Mutating a minibinder against an ASCH domain protein

The target is an ASCH domain-containing protein from Alphaproteobacteria.

Target sequence: MRMGYTGWALPEEERARLLTLVPARYERLIAHHVTREYNVPEGHPLPAATAGDVVGVVDDGEGVQALIVEIDGTTDRPDGSTNHITWSLGPGRQPVESNSVIAGYGWRPVEPVTIRLEPRFFPL

Starting binder: MTELERRLEAFRREQRALLDRIEAAGGEDPALSAEFTRKSTRVMKDPEFGRLILRHRSRYFKIFYAFFPG

All structures and binding effects described here are computed predictions, not laboratory measurements.

Round 1. The binder's R57, in helix 4, forms a salt bridge with target E97 and lies against the like-charged R93. Its P69, in the final loop, rests on target Y5 and Y38. How does predicted affinity change with R57->M and P69->V? Prediction: It falls sharply, and no reliable bound arrangement emerges. Methionine cannot make the salt bridge and valine lacks proline's rigidity, so either could be responsible.

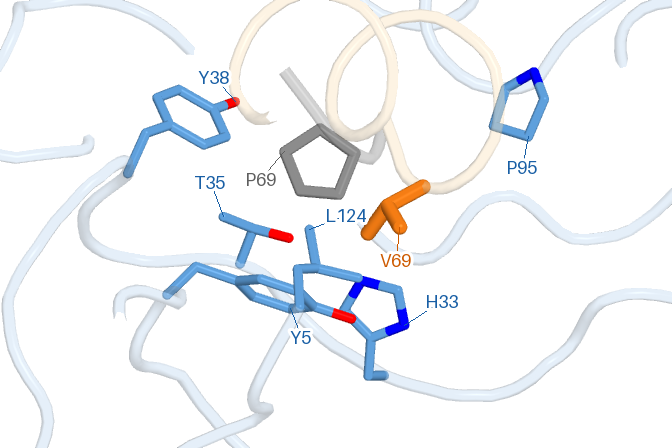
P69->V near target Y5 and Y38, with the old side chain gray, the new one orange and target residues blue. The close-ups each come from a single predicted structure, whose polar contacts are dashed; the discussion ignores those that don't recur across predictions.

Round 2. M44, in binder helix 2, only grazes target N99 and A103. Does M44->Y improve or worsen modelled binding? Prediction: Neither; it looks neutral. The tyrosine settles against target N99, and binder T41 gains a hydrogen bond to target Y38, apparently to little net benefit. The starting design stays.

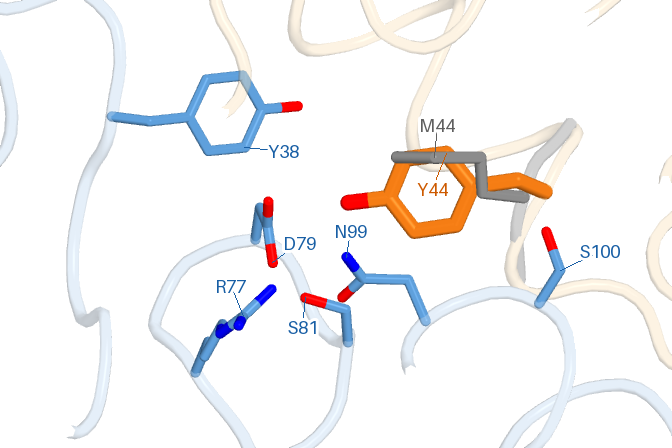
M44->Y with target Y38, N99 and S100.

Round 3. L54, in binder helix 3, sits against S100 and V101 on a target helix, while binder P69 meets target Y5 and Y38. Do L54->Y and P69->K improve binding? Prediction: No, they make it much worse, leaving no convincing complex. Tyrosine may be too bulky here, or lysine a poor substitute for proline's compact ring.

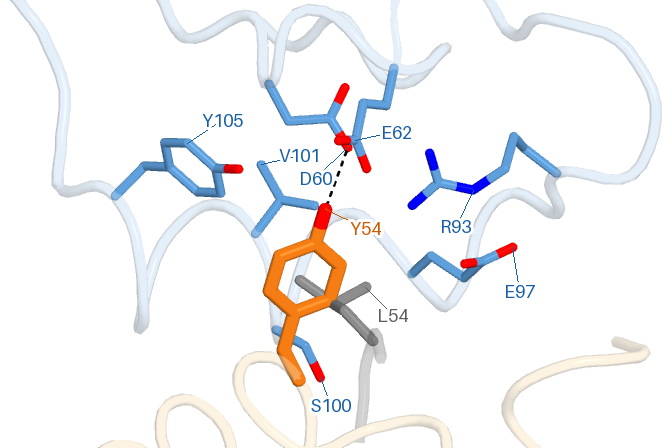
L54->Y with target S100, V101 and Y105.

Round 4. Binder M44 skims target N99 and A103, and F68, in the final loop, nestles against target Y38 and V96. How does a variant with M44->R and F68->V compare with the best design so far? Prediction: It falls far short, with no dependable placement on the target. Adding charge and removing a ring could both harm this largely nonpolar patch.

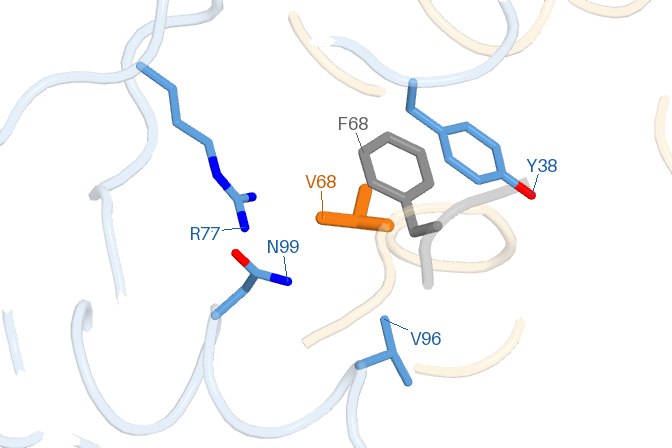
F68->V with target Y38 and V96.

Round 5. Binder M44 still has only its faint contact with target N99 and A103. True or false: M44->F boosts predicted affinity. Prediction: True, it goes up greatly. The ring fits against target Y38, V96 and N99, and binder S33 and T37 gain hydrogen bonds to target N39, although others, including binder T41's to target D79, disappear. Since tyrosine brought no gain, the site probably prefers a ring without a hydroxyl, which is costly to bury. F44 is carried forward.

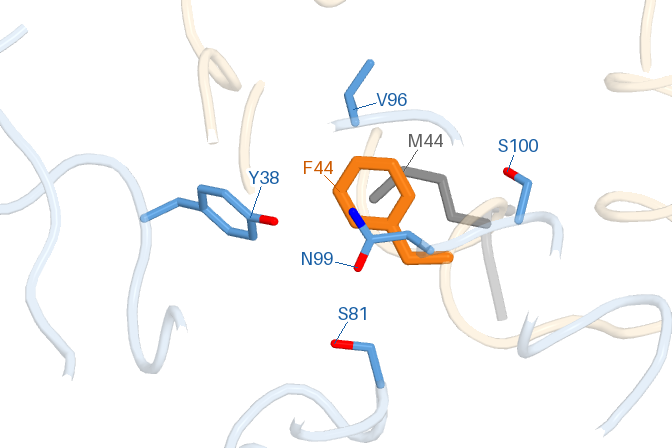
M44->F with target Y38, V96 and N99.

Round 6. T41, in binder helix 2, now simply leans on target D79, and G50, in helix 3, hardly reaches target S100 and G104. What happens to predicted affinity with T41->V and G50->S? Prediction: It rises. Valine keeps the D79 contact, while serine hydrogen-bonds to target S100 and touches A103. Binder I53 also reaches S100, though F44 leaves target Y38. The new hydrogen bond is a plausible cause, but valine may contribute. Both mutations are kept.

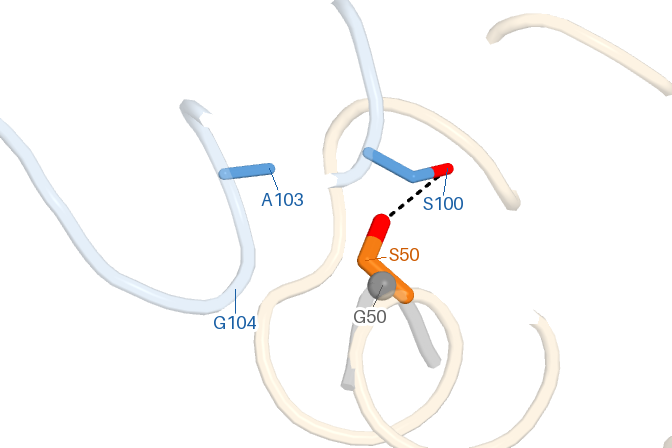
G50->S with target S100, A103 and G104.

Round 7. Y60, in binder helix 4, makes no lasting contact with the target. Does Y60->I help or hurt modelled binding? Prediction: It hurts badly, and the binder docks differently. Isoleucine makes no lasting contact either, so contacts do not explain the result; perhaps the tyrosine supports the binder's own fold.

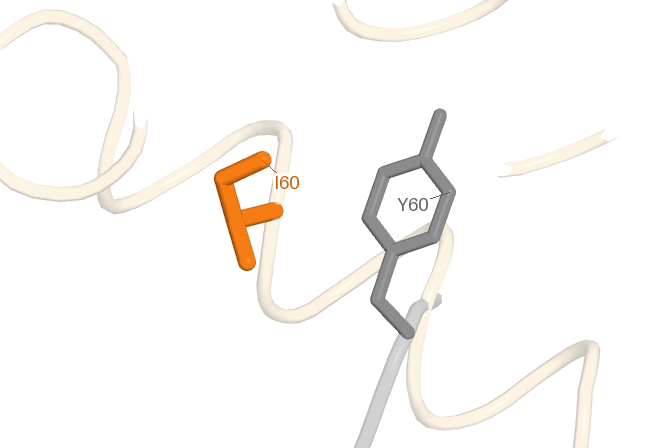
Y60->I, with the old binder laid onto the new pose and no target residue near enough to draw.

Round 8. A66, in the binder's final loop, just brushes target L124. Does A66->P improve binding? Prediction: No, it is roughly neutral. Proline brushes L124 too, while binder P69 loses its contact with that residue. The loop seems to tolerate the stiffening, but A66 stays.

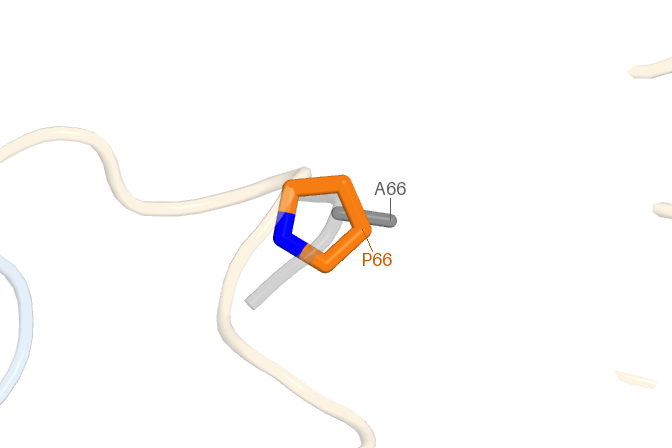
A66->P, with no target residue near enough to draw.

Round 9. D46, in the loop after binder helix 2, lightly touches target A103, as A66 does target L124. How do D46->S and A66->P together compare with the best design so far? Prediction: They fall far short. The binder shifts, and neither new residue holds a contact. Because A66->P alone was neutral, suspicion falls on D46->S or the combination; aspartate may help shape the turn into helix 3.

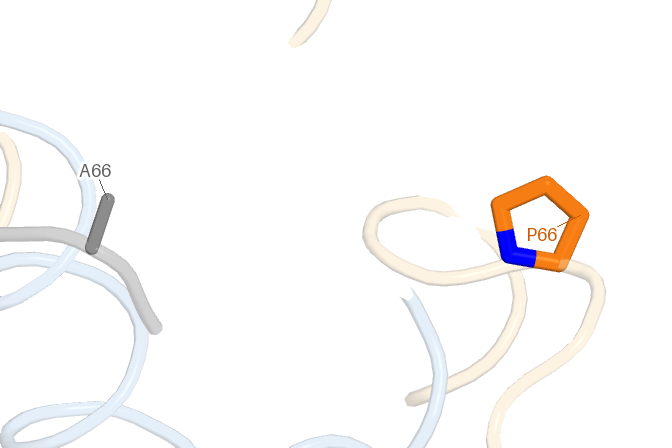
A66->P, with the old binder laid onto the new pose and no target residue close by.

Round 10. Binder F44 lies against target V96 and N99, and the last residue, G70, hydrogen-bonds through its backbone to target T35 and Y38. True or false: F44->E with G70->P raises predicted affinity. Prediction: False; it drops steeply. Glutamate keeps N99 but loses V96, proline holds no contact, and binder S50 loses its bond to target S100. A charge probably suits V96 poorly, and proline has no backbone NH to donate.

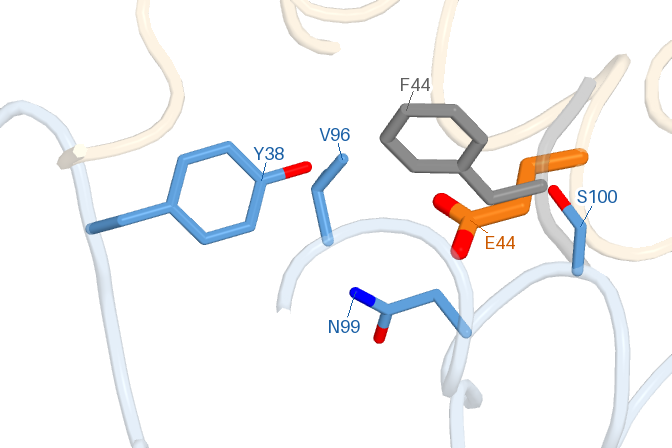
F44->E with target Y38, V96 and N99.

Round 11. Binder F44 covers target V96 and N99, while Y65, in helix 4, meets target Q94 and V96. How does predicted affinity respond to F44->D and Y65->F? Prediction: It falls heavily, and the binder finds no trustworthy position. A short, charged aspartate likely cannot replace the ring, though the missing hydroxyl at 65 may also matter.

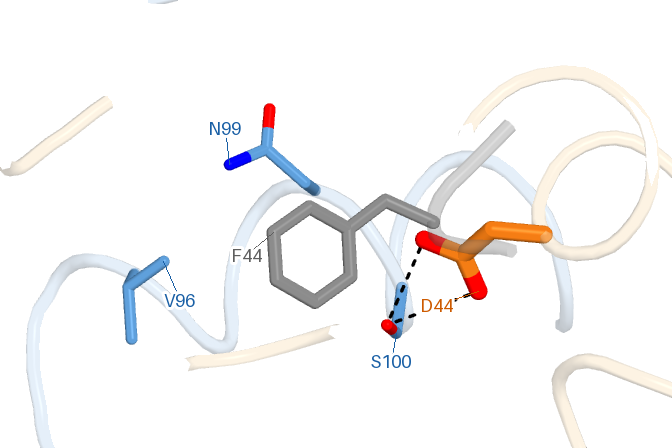
F44->D with target V96, N99 and S100.

Round 12. Binder R57 pairs with target E97 beside R93, and F61, a turn further along helix 4, rests on target V96 and E97. Do R57->K and F61->K improve or worsen modelled binding? Prediction: They worsen it greatly. K57 loses the salt bridge yet stays near the positive R93, K61 makes no lasting contact, and binder S50 and I53 let go of target S100. Lysine may keep arginine's repulsion without its reach.

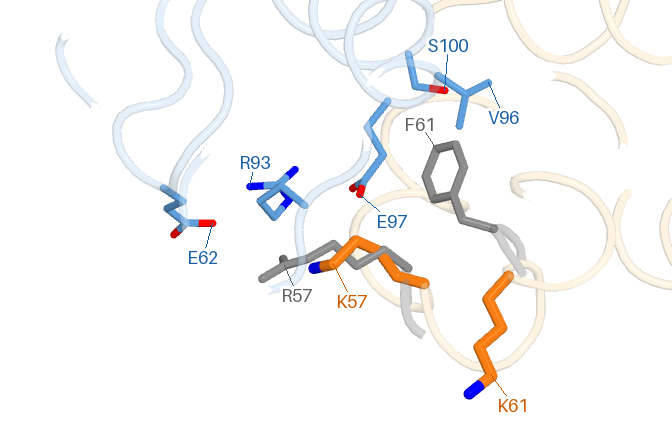
R57->K and F61->K with target R93, V96 and E97.

Round 13. In binder helix 2, S33 grazes target N39 and V41 leans on target D79. Do S33->Q and V41->Q improve binding? Prediction: No, they make it worse. Q33 still only grazes N39. Q41 hydrogen-bonds to D79, but binder S50 and I53 lose target S100, and binder F61 loses target V96. The new bond may come at the expense of the fit elsewhere.

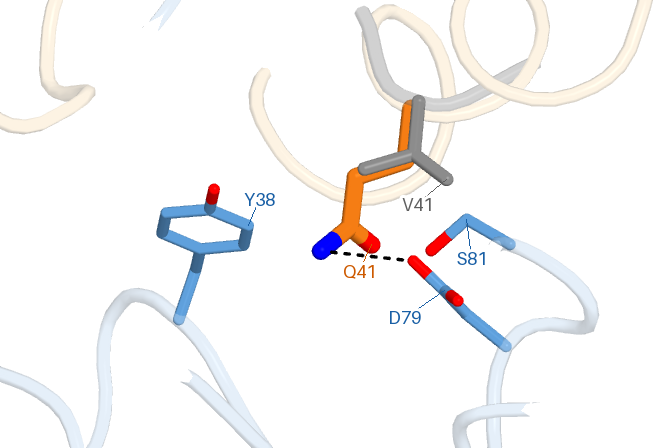
V41->Q with target Y38, D79 and S81.

Round 14. Binder D46 skims target A103. R51, in helix 3, hydrogen-bonds to the backbone of target G104 and lies along Y105. How does a variant with D46->E and R51->Y measure up to the best design so far? Prediction: It falls far short, binding in another orientation with neither new residue in steady contact. Losing arginine's hold on the end of the target helix could explain this, but the binder also moved when D46 was replaced in round 9.

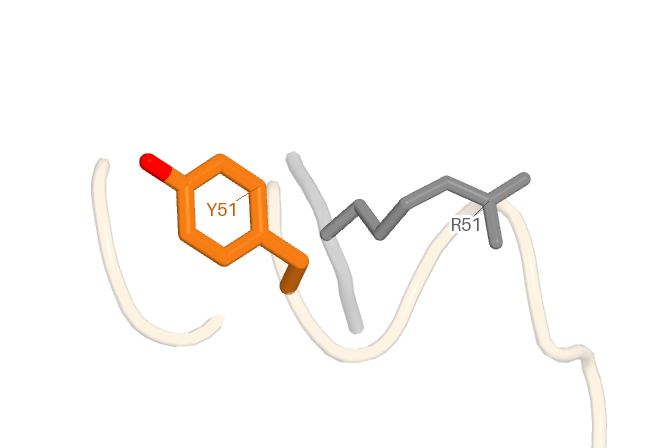
R51->Y, with the old binder laid onto the new pose and no target residue near enough to draw.

Round 15. A34, in binder helix 2, has no lasting target contact, while S50 hydrogen-bonds to target S100 and touches A103. True or false: A34->S with S50->G boosts predicted affinity. Prediction: False; it goes down a long way. S34 makes no steady contact, and G50 scarcely reaches S100. Binder F44 also loses target V96, and binder K45 its bond to target D79. This supports a role for S50, although serine at 34 could also weaken its helix.

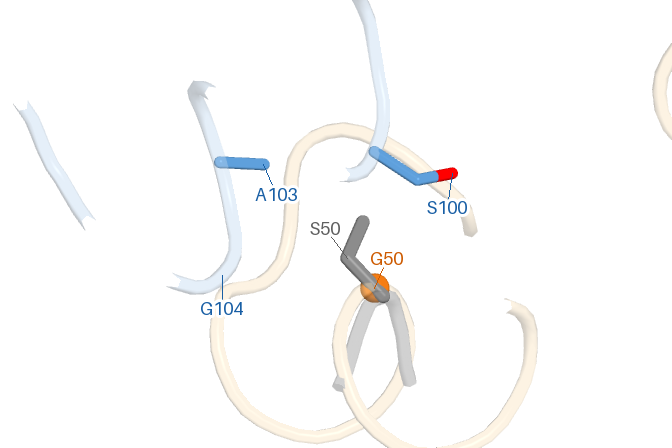
S50->G with target S100, A103 and G104.

Round 16. T37, in binder helix 2, sits against target Y38, and binder R57 bridges to target E97 beside R93. What change in predicted affinity follows T37->Q and R57->Y? Prediction: A large fall, with no credible complex. Every replacement of R57 has fared badly, suggesting that its salt bridge matters, but each came with a second mutation, and here glutamine might crowd Y38.

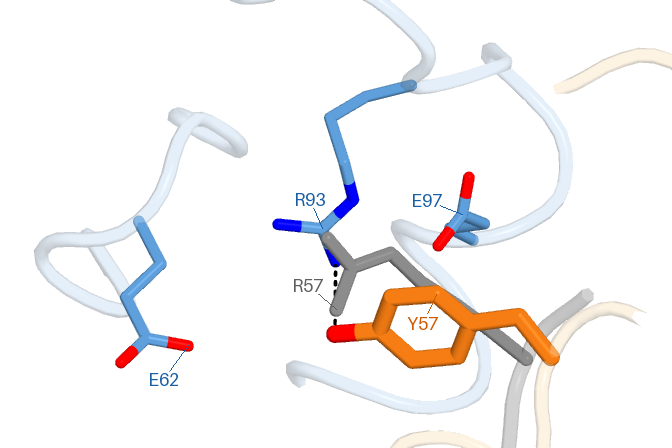
R57->Y with target E62, R93 and E97.

Round 17. Binder S33 makes only glancing contact with target N39, and binder F61 rests on target V96 and E97. Do S33->L and F61->K improve or worsen modelled binding? Prediction: They improve it. Leucine lies against M3 and N39 on the target's strands, binder E28 and P30 also reach M3, and binder F44 regains target Y38. K61 has no steady contact, so the gain probably comes from leucine's nonpolar reach, which glutamine lacked, though neither mutation was tried alone. Tolerance of K61 here also points toward R57->K as the trouble in round 12. Both mutations are kept.

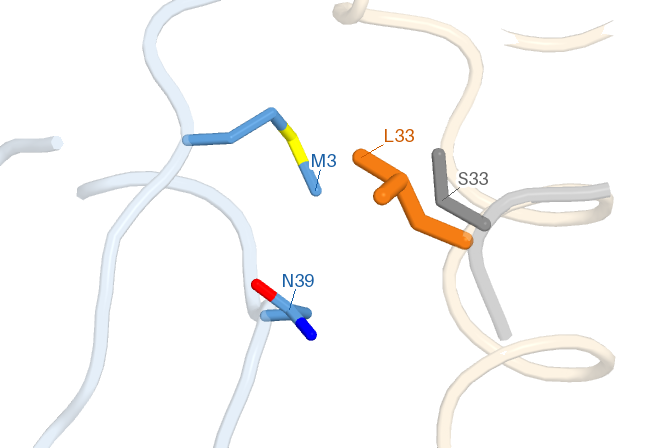
S33->L with target M3 and N39.

The best design overall carries S33->L, T41->V, M44->F, G50->S and F61->K, and is predicted to bind far better than the starting one.

Final binder: MTELERRLEAFRREQRALLDRIEAAGGEDPALLAEFTRKSVRVFKDPEFSRLILRHRSRYKKIFYAFFPG

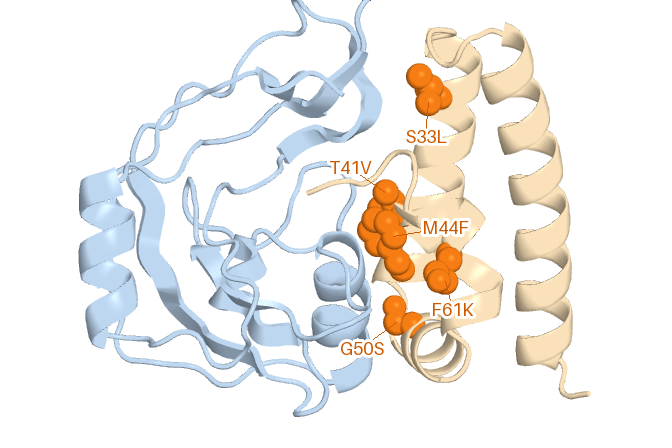
The final complex, with the target pale blue, the binder pale orange and side chains that differ from the start as orange spheres.

What does this target want from a binder? The predictions favor nonpolar cover for target Y38 and V96, most clearly from phenylalanine at binder position 44, supported by F64, Y65 and F68. At the edges they favor binder L33 against target M3, compact V41 beside target D79, and P69 on target Y5. Along the target helix they favor a small hydrogen-bonding serine at 50 and leucine at 54, both facing target S100. Binder R57 pairing with target E97, and binder K45 and R51 bonding to the backbone of target D79 and G104, supply the other polar anchors.

The predictions argue against charge at binder position 44, glutamine at 41, glycine at 50, proline at 70 and replacing R57, although this evidence comes from paired mutations. They also favor keeping binder Y60 and probably D46, which hardly meet the target but may hold the binder in shape.